# Nanobody variants against phosphoglycolate phosphatase

The target is phosphoglycolate phosphatase from Gammaproteobacteria.

Target sequence: MSYDSIRALFQGRWPALILFDLDGTLVDSVPDLTFAVDAMLRRMGRAPAGEENVRKWVGNGATMLLRRALANENGESESTADPQVGDALLQQAVQLFNEEYSHYNGTHARLYDGVVETLQDWRTEGAQLAVVTNKPKGFADPLLELLGIHSYFAMIIGGDCLPERKPHPAPLLYVAEQLHLPVSQTLMVGDSRNDVLAALAAGMRVIARRGGYNYGEPIEASHPDFVFDHYGRSGFV

Starting nanobody, numbered sequentially along the chain: QLQLVESGGGLVQAGGSMRLSCAASRNTTGEPVGWHRQAPGKQRELVAKIFTDETNYADSVKGRFTISRDNTKNTVYLQMNSLKVEDTAVYYCAAFDWFDAETYWGQGTQVTVSS

Modelled complex:
């Protein structure tokens, strides 16, 4: 049977509700982040970082991304270490990045290979789908629309939708409650310990994509029920 | 690190108007900023939110309240018109810093609507 690793988590049945993280799970956001970082750096009178560097840096969260970008004047840093950056300089970078990212969000980001096939298949199996992201909803909605997958989801919860966000279970539980679907038949799909911890606290099964934004740690250390490398049927055997 | 200070609350008669201000310690352009309220014995609820050019309102305040932003002053406003006794609450400004994945809250300002 297709997707045997998922069916095994639900006693051979299919989950009624599947929740997805967005960045690092469904969407490669590095291209958009790179444009925003490089625009920020240019406005600060600095050389651009480039996509290769930004891809290396994003694994430890957005604040660390900007600290690394500020420390990398000539693109020579290969370090994933926590560089010292003064508070005032970091605050300026955050402001400029937010301004630029509001412009670049959704312009160059891409779905990971096999996402559309997987969303189609999983809806055909009977699940309702939703997004639960720490990204602001005002960024998540247009990104999902531009990538052509917004219509697959019954609900989109951004990081600003509720007082709590992942790793708190509340946003996951909220979706299940609003859709009237049982926690015991709900799967969380993510890429970071925030996703795994939120799902476990909610009493939900959780699977994780390797290679996302996980604070420099292997996702296996958070003990998801299953780790996959790619979407599509062969990713879940 | 983000600090929010609300002002403009107080006592007002039903049918009256009031404007709340939320001053931020830095520019919040590109971040969601909103007003929440908590009436006695109730859970805190979202009242209005602004992000980019989009605004959202709770059904109970649509047509009466307006959220706006002045980025030159790092300030978000809530204009409250046609006030009702049930609008009585502590009003909190909140901003979501998605870099930290944290919501920052002000201390709140009391709004009391008398009949």
């Amino acid at each position: 049977m297709s997707y045997d690793s998922i069916r095994a988590l639900f006693q051979g049945r299919w989950p009624a509700l599947i929740l997805f993280d967005l960045d690092g799970t469904l969407v490669d956001s590095v291209p958009d982040l790179t444009f925003a970082v490089d625009a920020m750096l240019r406005r600060m009178g600095r050389a651009p970082a480039g996509e290769e560097n930004v891809r290396k840096w994003v694994g430890n969260g957005a604040t660390m991304l900007l600290r690394r970008a500020l420390a990398n004047e000539n693109g020579e840093s290969e370090s994933t270490a926590d560089p010292q950056v003064g508070d005032a300089l970091l605050q300026q970078a955050v402001q400029l990045f937010n301004e630029e990212y509001s412009h670049y969000n959704g312009t160059h980001a891409r779905l990971y290979d096999g996402v559309v096939e997987t969303l189609q298949d999983w809806r055909t199996e009977g699940a309702q789908l939703a997004v639960v992201t720490n990204k602001p909803k005002g960024f998540a909605d247009p990104l999902l629309e531009l990538l052509g997958i917004h219509s697959y989801f019954a609900m989109i919860i951004g990081g600003d939708c509720l007082p709590e966000r992942k790793p708190h279970p509340a946003p996951l539980l909220y979706v299940a409650e609003q859709l009237h679907l049982p926690v015991s038949q709900t799967l969380m799909v993510g890429d970071s310990r925030n996703d795994v911890l939120a799902a476990l606290a909610a009493g939900m099964r959780v699977i994780a994509r390797r290679g996302g934004y996980n604070y420099g740690e292997p996702i296996e250390a958070s003990h998801p029920d299953f780790v996959f490398d790619h979407y599509g049927r062969s990713g879940f055997v | 690190q983000l600090q929010l200070v609300e002002s403009g609350g107080g006592l007002v008669q039903a049918g009256g108007s009031m404007r709340l201000s939320c001053a931020a310690s830095r520019n919040t352009t590109g971040e969601p900023v909103g007003w929440h309220r908590q009436a006695p014995g109730k859970q805190r609820e979202l009242v209005a939110k602004i992000f980019t050019d989009e605004t959202n309102y709770a059904d109970s305040v649509k047509g009466r309240f307006t959220i706006s932003r002045d980025n030159t002053k790092n300030t978000v406003y809530l204009q409250m018109n046609s006030l009702k006794v049930e609008d009585t609450a502590v009003y909190y400004c909140a901003a979501f810093d998605w870099f930290d994945a944290e919501t920052y809250w002000g201390q709140g300002t009391q709004v009391t609507v008398s009949s």

All structures and outcomes here are computed predictions, with no experimental confirmation.

## Round 1: position 27

Tyrosine in place of Asn27, in the binder's CDR1, leaves the nanobody a weaker binder in the prediction. The change swaps a small polar amide for a bulky aromatic ring, which the loop may accommodate poorly. Neither version is placed reliably on the target, so no contact explains the result. The starting design remains the parent sequence.

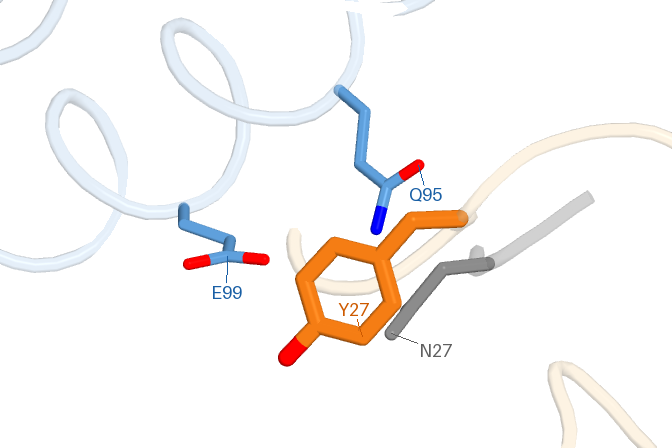
Tyrosine (orange) in place of the binder's Asn27 (gray), with target residues Gln95 and Glu99 in blue. Throughout, dashed lines are the polar contacts of just the one model drawn; the text goes by what most predictions agree on, which may be fewer bonds.

## Round 2: position 98

If glutamate in place of Trp98 in CDR3 is tested, it should come out behind the parent sequence. Tryptophan offers a broad, mostly nonpolar face, whereas glutamate carries a charge that is costly to bury. Lost packing surface is a plausible cause, although the binding geometry is uncertain both before and after. Trp98 stays.

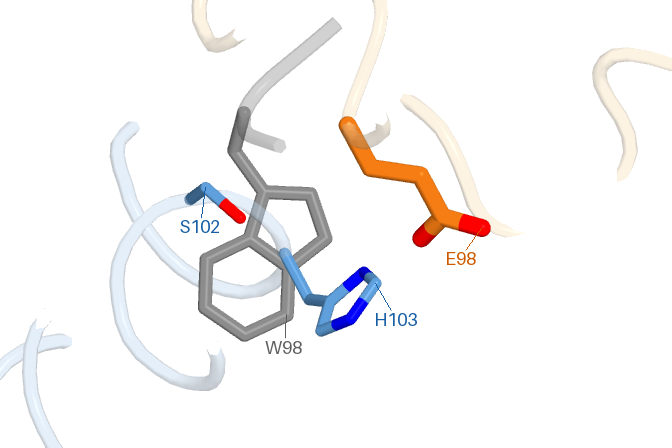
Glutamate in place of Trp98, with the old binder laid onto the new pose and target residues Ser102 and His103 drawn.

## Round 3: position 99

Methionine in place of Phe99 in CDR3 is probably a neutral change for predicted binding. Both side chains are hydrophobic, but methionine is flexible and has no ring, which hints that aromatic character is dispensable here. Neither complex is defined well enough to compare contacts, and the change is not carried forward.

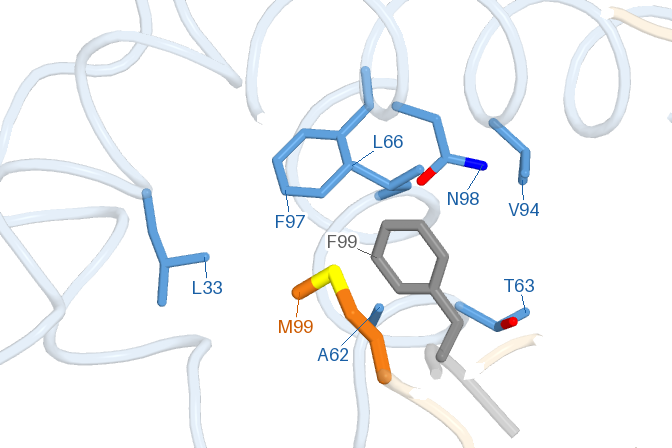
Methionine in place of Phe99, shown with target residues including Leu33, Ala62, Leu66 and Phe97.

## Round 4: position 27

Relative to the parent sequence, aspartate in place of Asn27 makes the modelled interaction with the target weaker. The two side chains are almost the same size, so bulk cannot be the only thing that matters at this CDR1 position. It may prefer a neutral amide, though there is no dependable pose to check this against. Asn27 is retained.

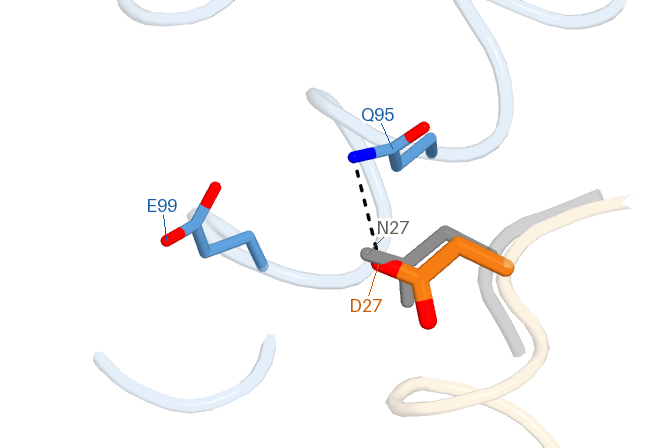
Aspartate in place of Asn27, shown with the target's Gln95 and Glu99.

## Round 5: position 96

Serine in place of Phe96, near the start of CDR3, leaves the nanobody with weaker predicted binding. A large hydrophobic ring gives way to a small polar group with little surface to pack. That loss may account for the result, but neither design settles convincingly on the target. The change is dropped.

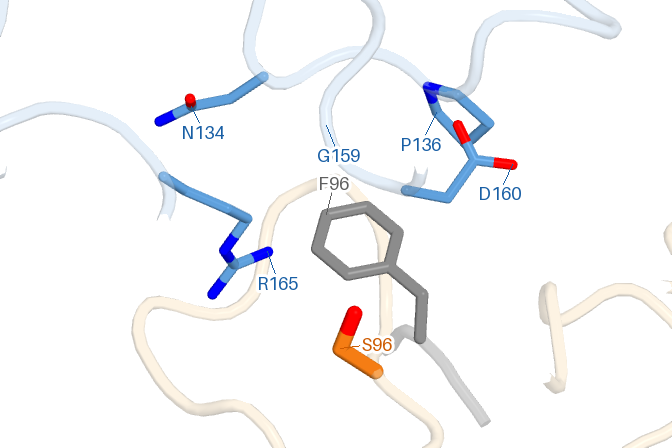
Serine in place of Phe96, with target residues Asn134, Pro136, Gly159, Asp160 and Arg165.

## Round 6: positions 51 and 96

If tyrosine in place of Phe51 and methionine in place of Phe96 are tested together, they should fall behind the parent sequence. The first adds a hydroxyl to a CDR2 ring, and the second trades a CDR3 ring for a flexible chain. The contacts remain uncertain, and the loss cannot be assigned to either change alone. Neither is kept.

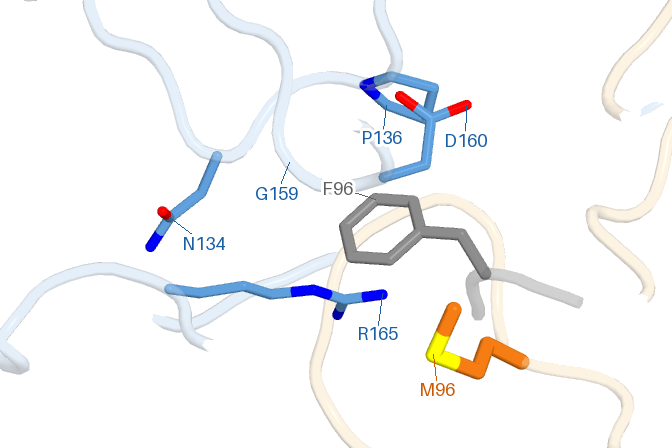
Methionine in place of Phe96, with target residues Asn134, Pro136, Gly159, Asp160 and Arg165.

## Round 7: positions 101 and 102

Threonine in place of Ala101, together with asparagine in place of Glu102, probably gives a worse binder, according to the prediction. CDR3 gains a branched polar side chain and loses a negative charge. Either could matter, and without a trustworthy placement the contacts offer no explanation. The parent sequence stands.

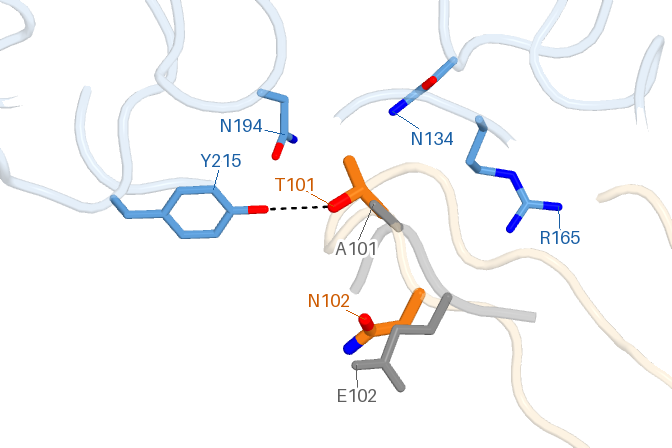
Threonine and asparagine in place of Ala101 and Glu102, with target residues Asn134, Arg165, Asn194 and Tyr215.

## Round 8: position 98

Compared with the parent sequence, serine in place of Trp98 weakens the computed interaction. Serine is uncharged, yet it loses ground as glutamate does, which points to removal of the large indole ring as the shared cause. This is an inference from the sequences, since both poses are in doubt. CDR3 keeps its tryptophan.

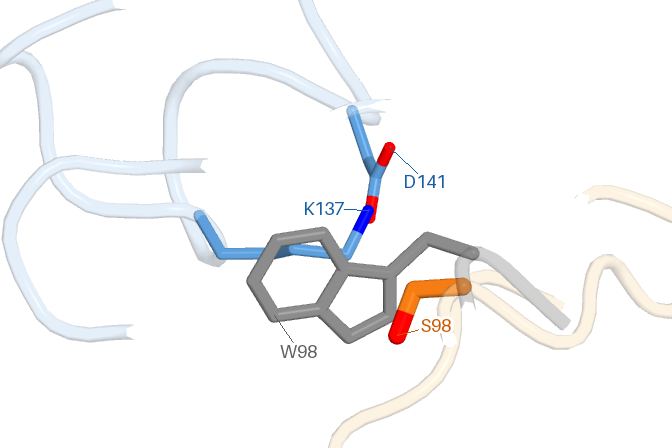
Serine in place of Trp98, with the old binder laid onto the new pose and target residues Lys137 and Asp141 drawn.

## Round 9: position 26

Lysine in place of Arg26 in CDR1 is predicted to leave the nanobody a weaker binder. The positive charge survives, so the difference may lie in arginine's longer reach or its flat guanidinium group, which can donate hydrogen bonds in several directions. The models are too uncertain to identify a partner on the target. Arg26 stays.

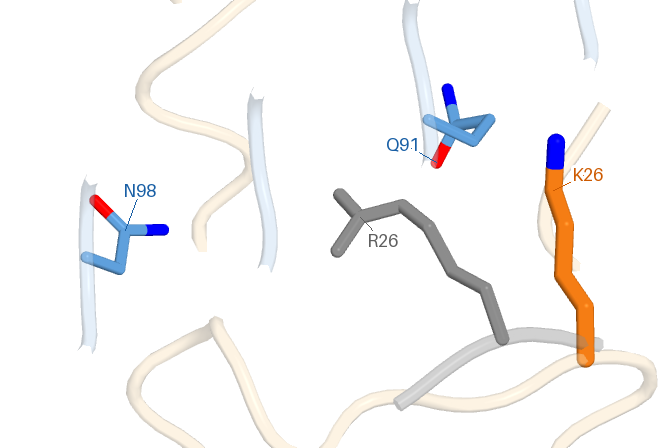
Lysine in place of Arg26, shown with the target's Gln91 and Asn98.

## Round 10: position 96

If histidine in place of Phe96 is tested, it should trail the parent sequence. Histidine keeps a flat ring in CDR3, but a smaller and more polar one. Together with the serine result, this suggests a preference for a larger, more hydrophobic ring, although reliable contacts are again lacking. Histidine is not adopted.

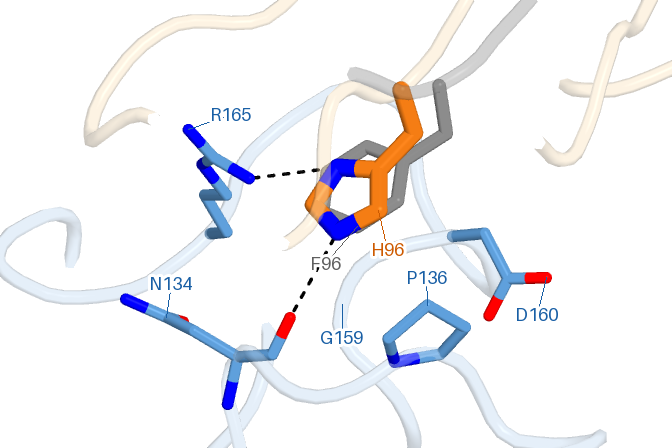
Histidine in place of Phe96, with target residues Asn134, Pro136, Gly159, Asp160 and Arg165.

## Round 11: position 103

Aspartate in place of Thr103, toward the end of CDR3, probably makes a better binder, going by the prediction. With threonine, the nanobody has no well-defined position on the target. With aspartate it has one, in which the new carboxylate forms a salt bridge with Arg165 in a target loop.

Threonine is neutral and cannot supply that charge pairing, so the bridge plausibly helps fix the binder's orientation. This variant becomes the parent sequence.

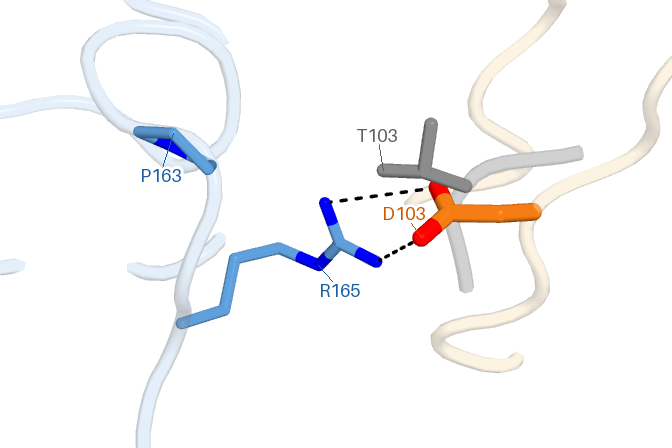
Aspartate in place of Thr103, shown with the target's Pro163 and Arg165.

## Round 12: positions 99 and 100

Relative to the parent sequence, leucine in place of Phe99 and serine in place of Asp100 together make the predicted interaction stronger. In CDR3, Phe99 lies against the target's Leu33, Ala62, Phe97 and Tyr101. The smaller leucine keeps contact with the helical residues Ala62 and Phe97, and its backbone gains a hydrogen bond to the target's Thr63.

The binder's Asp100 rests on Thr63 and hydrogen bonds to it, as well as to the target backbone at Ala62 and Thr63. Serine only grazes Thr63. In CDR1, Arg26 also loses its packing against the target's Val94, and Asn27 against the target's Glu99.

These mostly lost contacts do not explain the gain. The loop may sit more comfortably with smaller side chains, or benefit from holding less charge against the helix, but neither change is tried alone. Both enter the parent sequence.

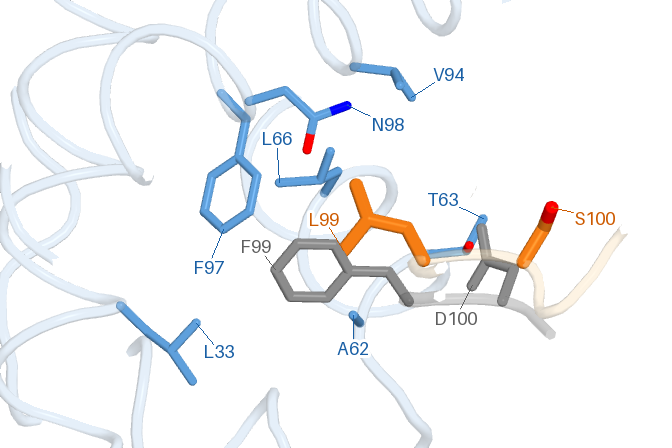
Leucine and serine in place of Phe99 and Asp100, with target residues including Leu33, Ala62, Thr63 and Phe97.

## Round 13: position 27

Isoleucine in place of Asn27 leaves the nanobody a far weaker binder in the model. Asn27 sits against Gln95 on a target helix and forms a hydrogen bond to it through the binder's backbone. Isoleucine still touches Gln95, but the hydrogen bond is gone.

Because that bond comes from the main chain, the effect is probably indirect. Asparagine readily adopts backbone shapes that most residues, especially branched ones, find less favorable. A role in shaping CDR1 would also fit the losses with tyrosine and aspartate. Asn27 is kept.

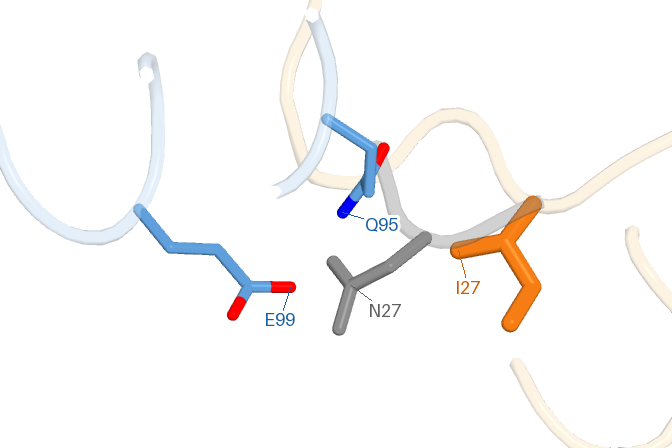
Isoleucine in place of Asn27, shown with the target's Gln95 and Glu99.

## Round 14: position 51

If lysine in place of Phe51 in CDR2 is tested, it should come out far behind the parent sequence. The phenyl ring covers the target's Pro136, Gly138 and Phe139, a largely nonpolar patch where a loop runs into a helix. With lysine, the binder can no longer be placed with confidence. A flexible, charged chain is presumably a poor substitute for a flat hydrophobic face on this patch. The change is discarded.

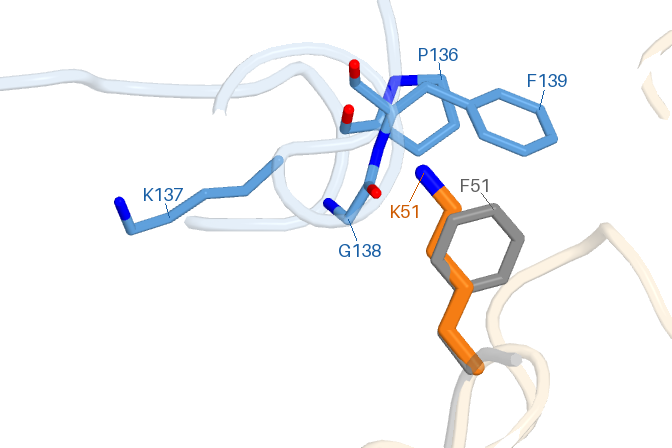
Lysine in place of Phe51, with the variant laid onto the earlier design's pose and target residues Pro136, Lys137, Gly138 and Phe139 drawn.

## Round 15: position 96

Tyrosine in place of Phe96 is expected to give a better binder. In CDR3, phenylalanine nestles against the target loop residues Gly159, Asp160 and Arg165. Tyrosine preserves that packing and also reaches the target's Pro136, while adding hydrogen bonds to Arg165 and to the backbone of Asn134.

The only chemical addition is a hydroxyl. The site therefore appears to suit a full-sized ring with a polar tip, a combination that neither serine nor histidine provides. Tyr96 joins the parent sequence.

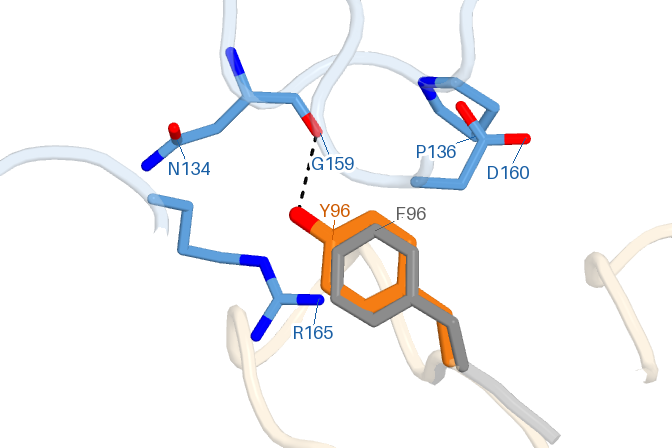
Tyrosine in place of Phe96, with target residues Asn134, Pro136, Gly159, Asp160 and Arg165.

## Round 16: position 96

Against the parent sequence, aspartate in place of Tyr96 makes the computed interaction much weaker. Tyrosine links the target's Asn134 and Pro136 with Gly159, Asp160 and Arg165, whereas the aspartate variant has no settled pose.

A carboxylate might seem a natural partner for Arg165, but aspartate is short, lacks the ring and could be repelled by the target's Asp160. Losing the ring is the likeliest cause, in line with the serine result. Tyr96 stays.

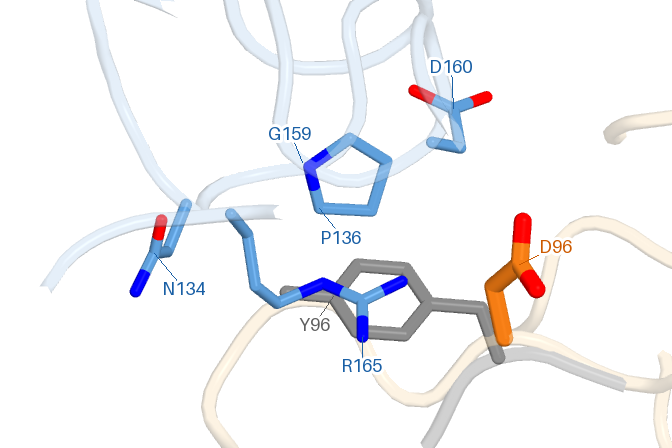
Aspartate in place of Tyr96, with the variant laid onto the earlier design's pose and target residues Asn134, Pro136, Gly159, Asp160 and Arg165 drawn.

## Round 17: position 51

Valine in place of Phe51 is predicted to leave the nanobody a far weaker binder. Phenylalanine spreads across the target's Pro136, Gly138 and Phe139, and with valine the placement of the whole binder becomes uncertain. Valine is nonpolar but short, so hydrophobicity alone seems insufficient. Read alongside lysine, this suggests that the patch needs the reach and flat surface of a ring. Phe51 is retained.

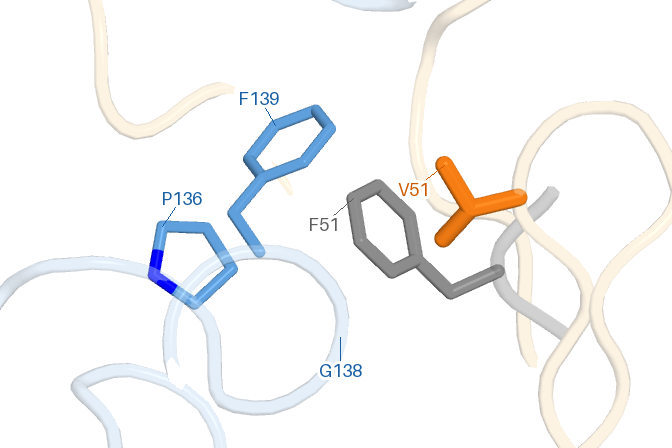
Valine in place of Phe51, shown with the target's Pro136, Gly138 and Phe139.

## The resulting design

The best design overall is the variant from round 15. It carries tyrosine in place of Phe96, leucine in place of Phe99, serine in place of Asp100 and aspartate in place of Thr103, all in CDR3. Its predicted binding is far better than that of the starting design, and its interface is modelled with confidence.

Final sequence: QLQLVESGGGLVQAGGSMRLSCAASRNTTGEPVGWHRQAPGKQRELVAKIFTDETNYADSVKGRFTISRDNTKNTVYLQMNSLKVEDTAVYYCAAYDWLSAEDYWGQGTQVTVSS

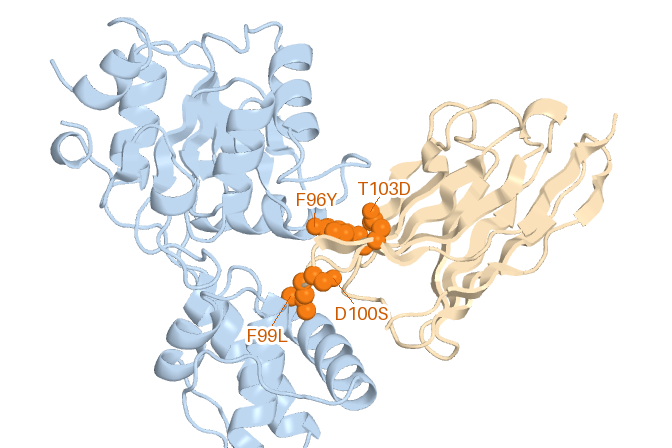
The whole final complex, with the target in pale blue, the binder in pale orange and the side chains that differ from the start as orange spheres.

## What this target wants from a binder

The predictions favor aromatic side chains gathered around the target's Pro136. The binder's Phe51 covers the nonpolar patch there, and Tyr96 combines ring packing with hydrogen bonds to the target's Asn134 backbone and Arg165. The binder's Trp98 lies against the target's Tyr101, Lys135, Pro136 and Phe139 and hydrogen bonds to Asn98.

Complementary charges flank these rings. Aspartate is favored at binder position 103, where it pairs with the target's Arg165. The binder's Lys49 forms a salt bridge with the target's Asp160, although no round varies it.

Along the target's helices, the models favor leucine at binder position 99, against Ala62 and Phe97, in combination with serine at 100. In CDR1 they favor keeping Arg26, which hydrogen bonds to the target's Gln91, and Asn27, whose backbone bonds to the target's Gln95.

The changes to avoid, on these predictions, are chiefly small or charged side chains at binder positions 51, 96 and 98, and isoleucine at 27. Tyrosine at 27 is also disfavored, as are several swaps that look conservative: lysine at 26, aspartate at 27 and histidine at 96.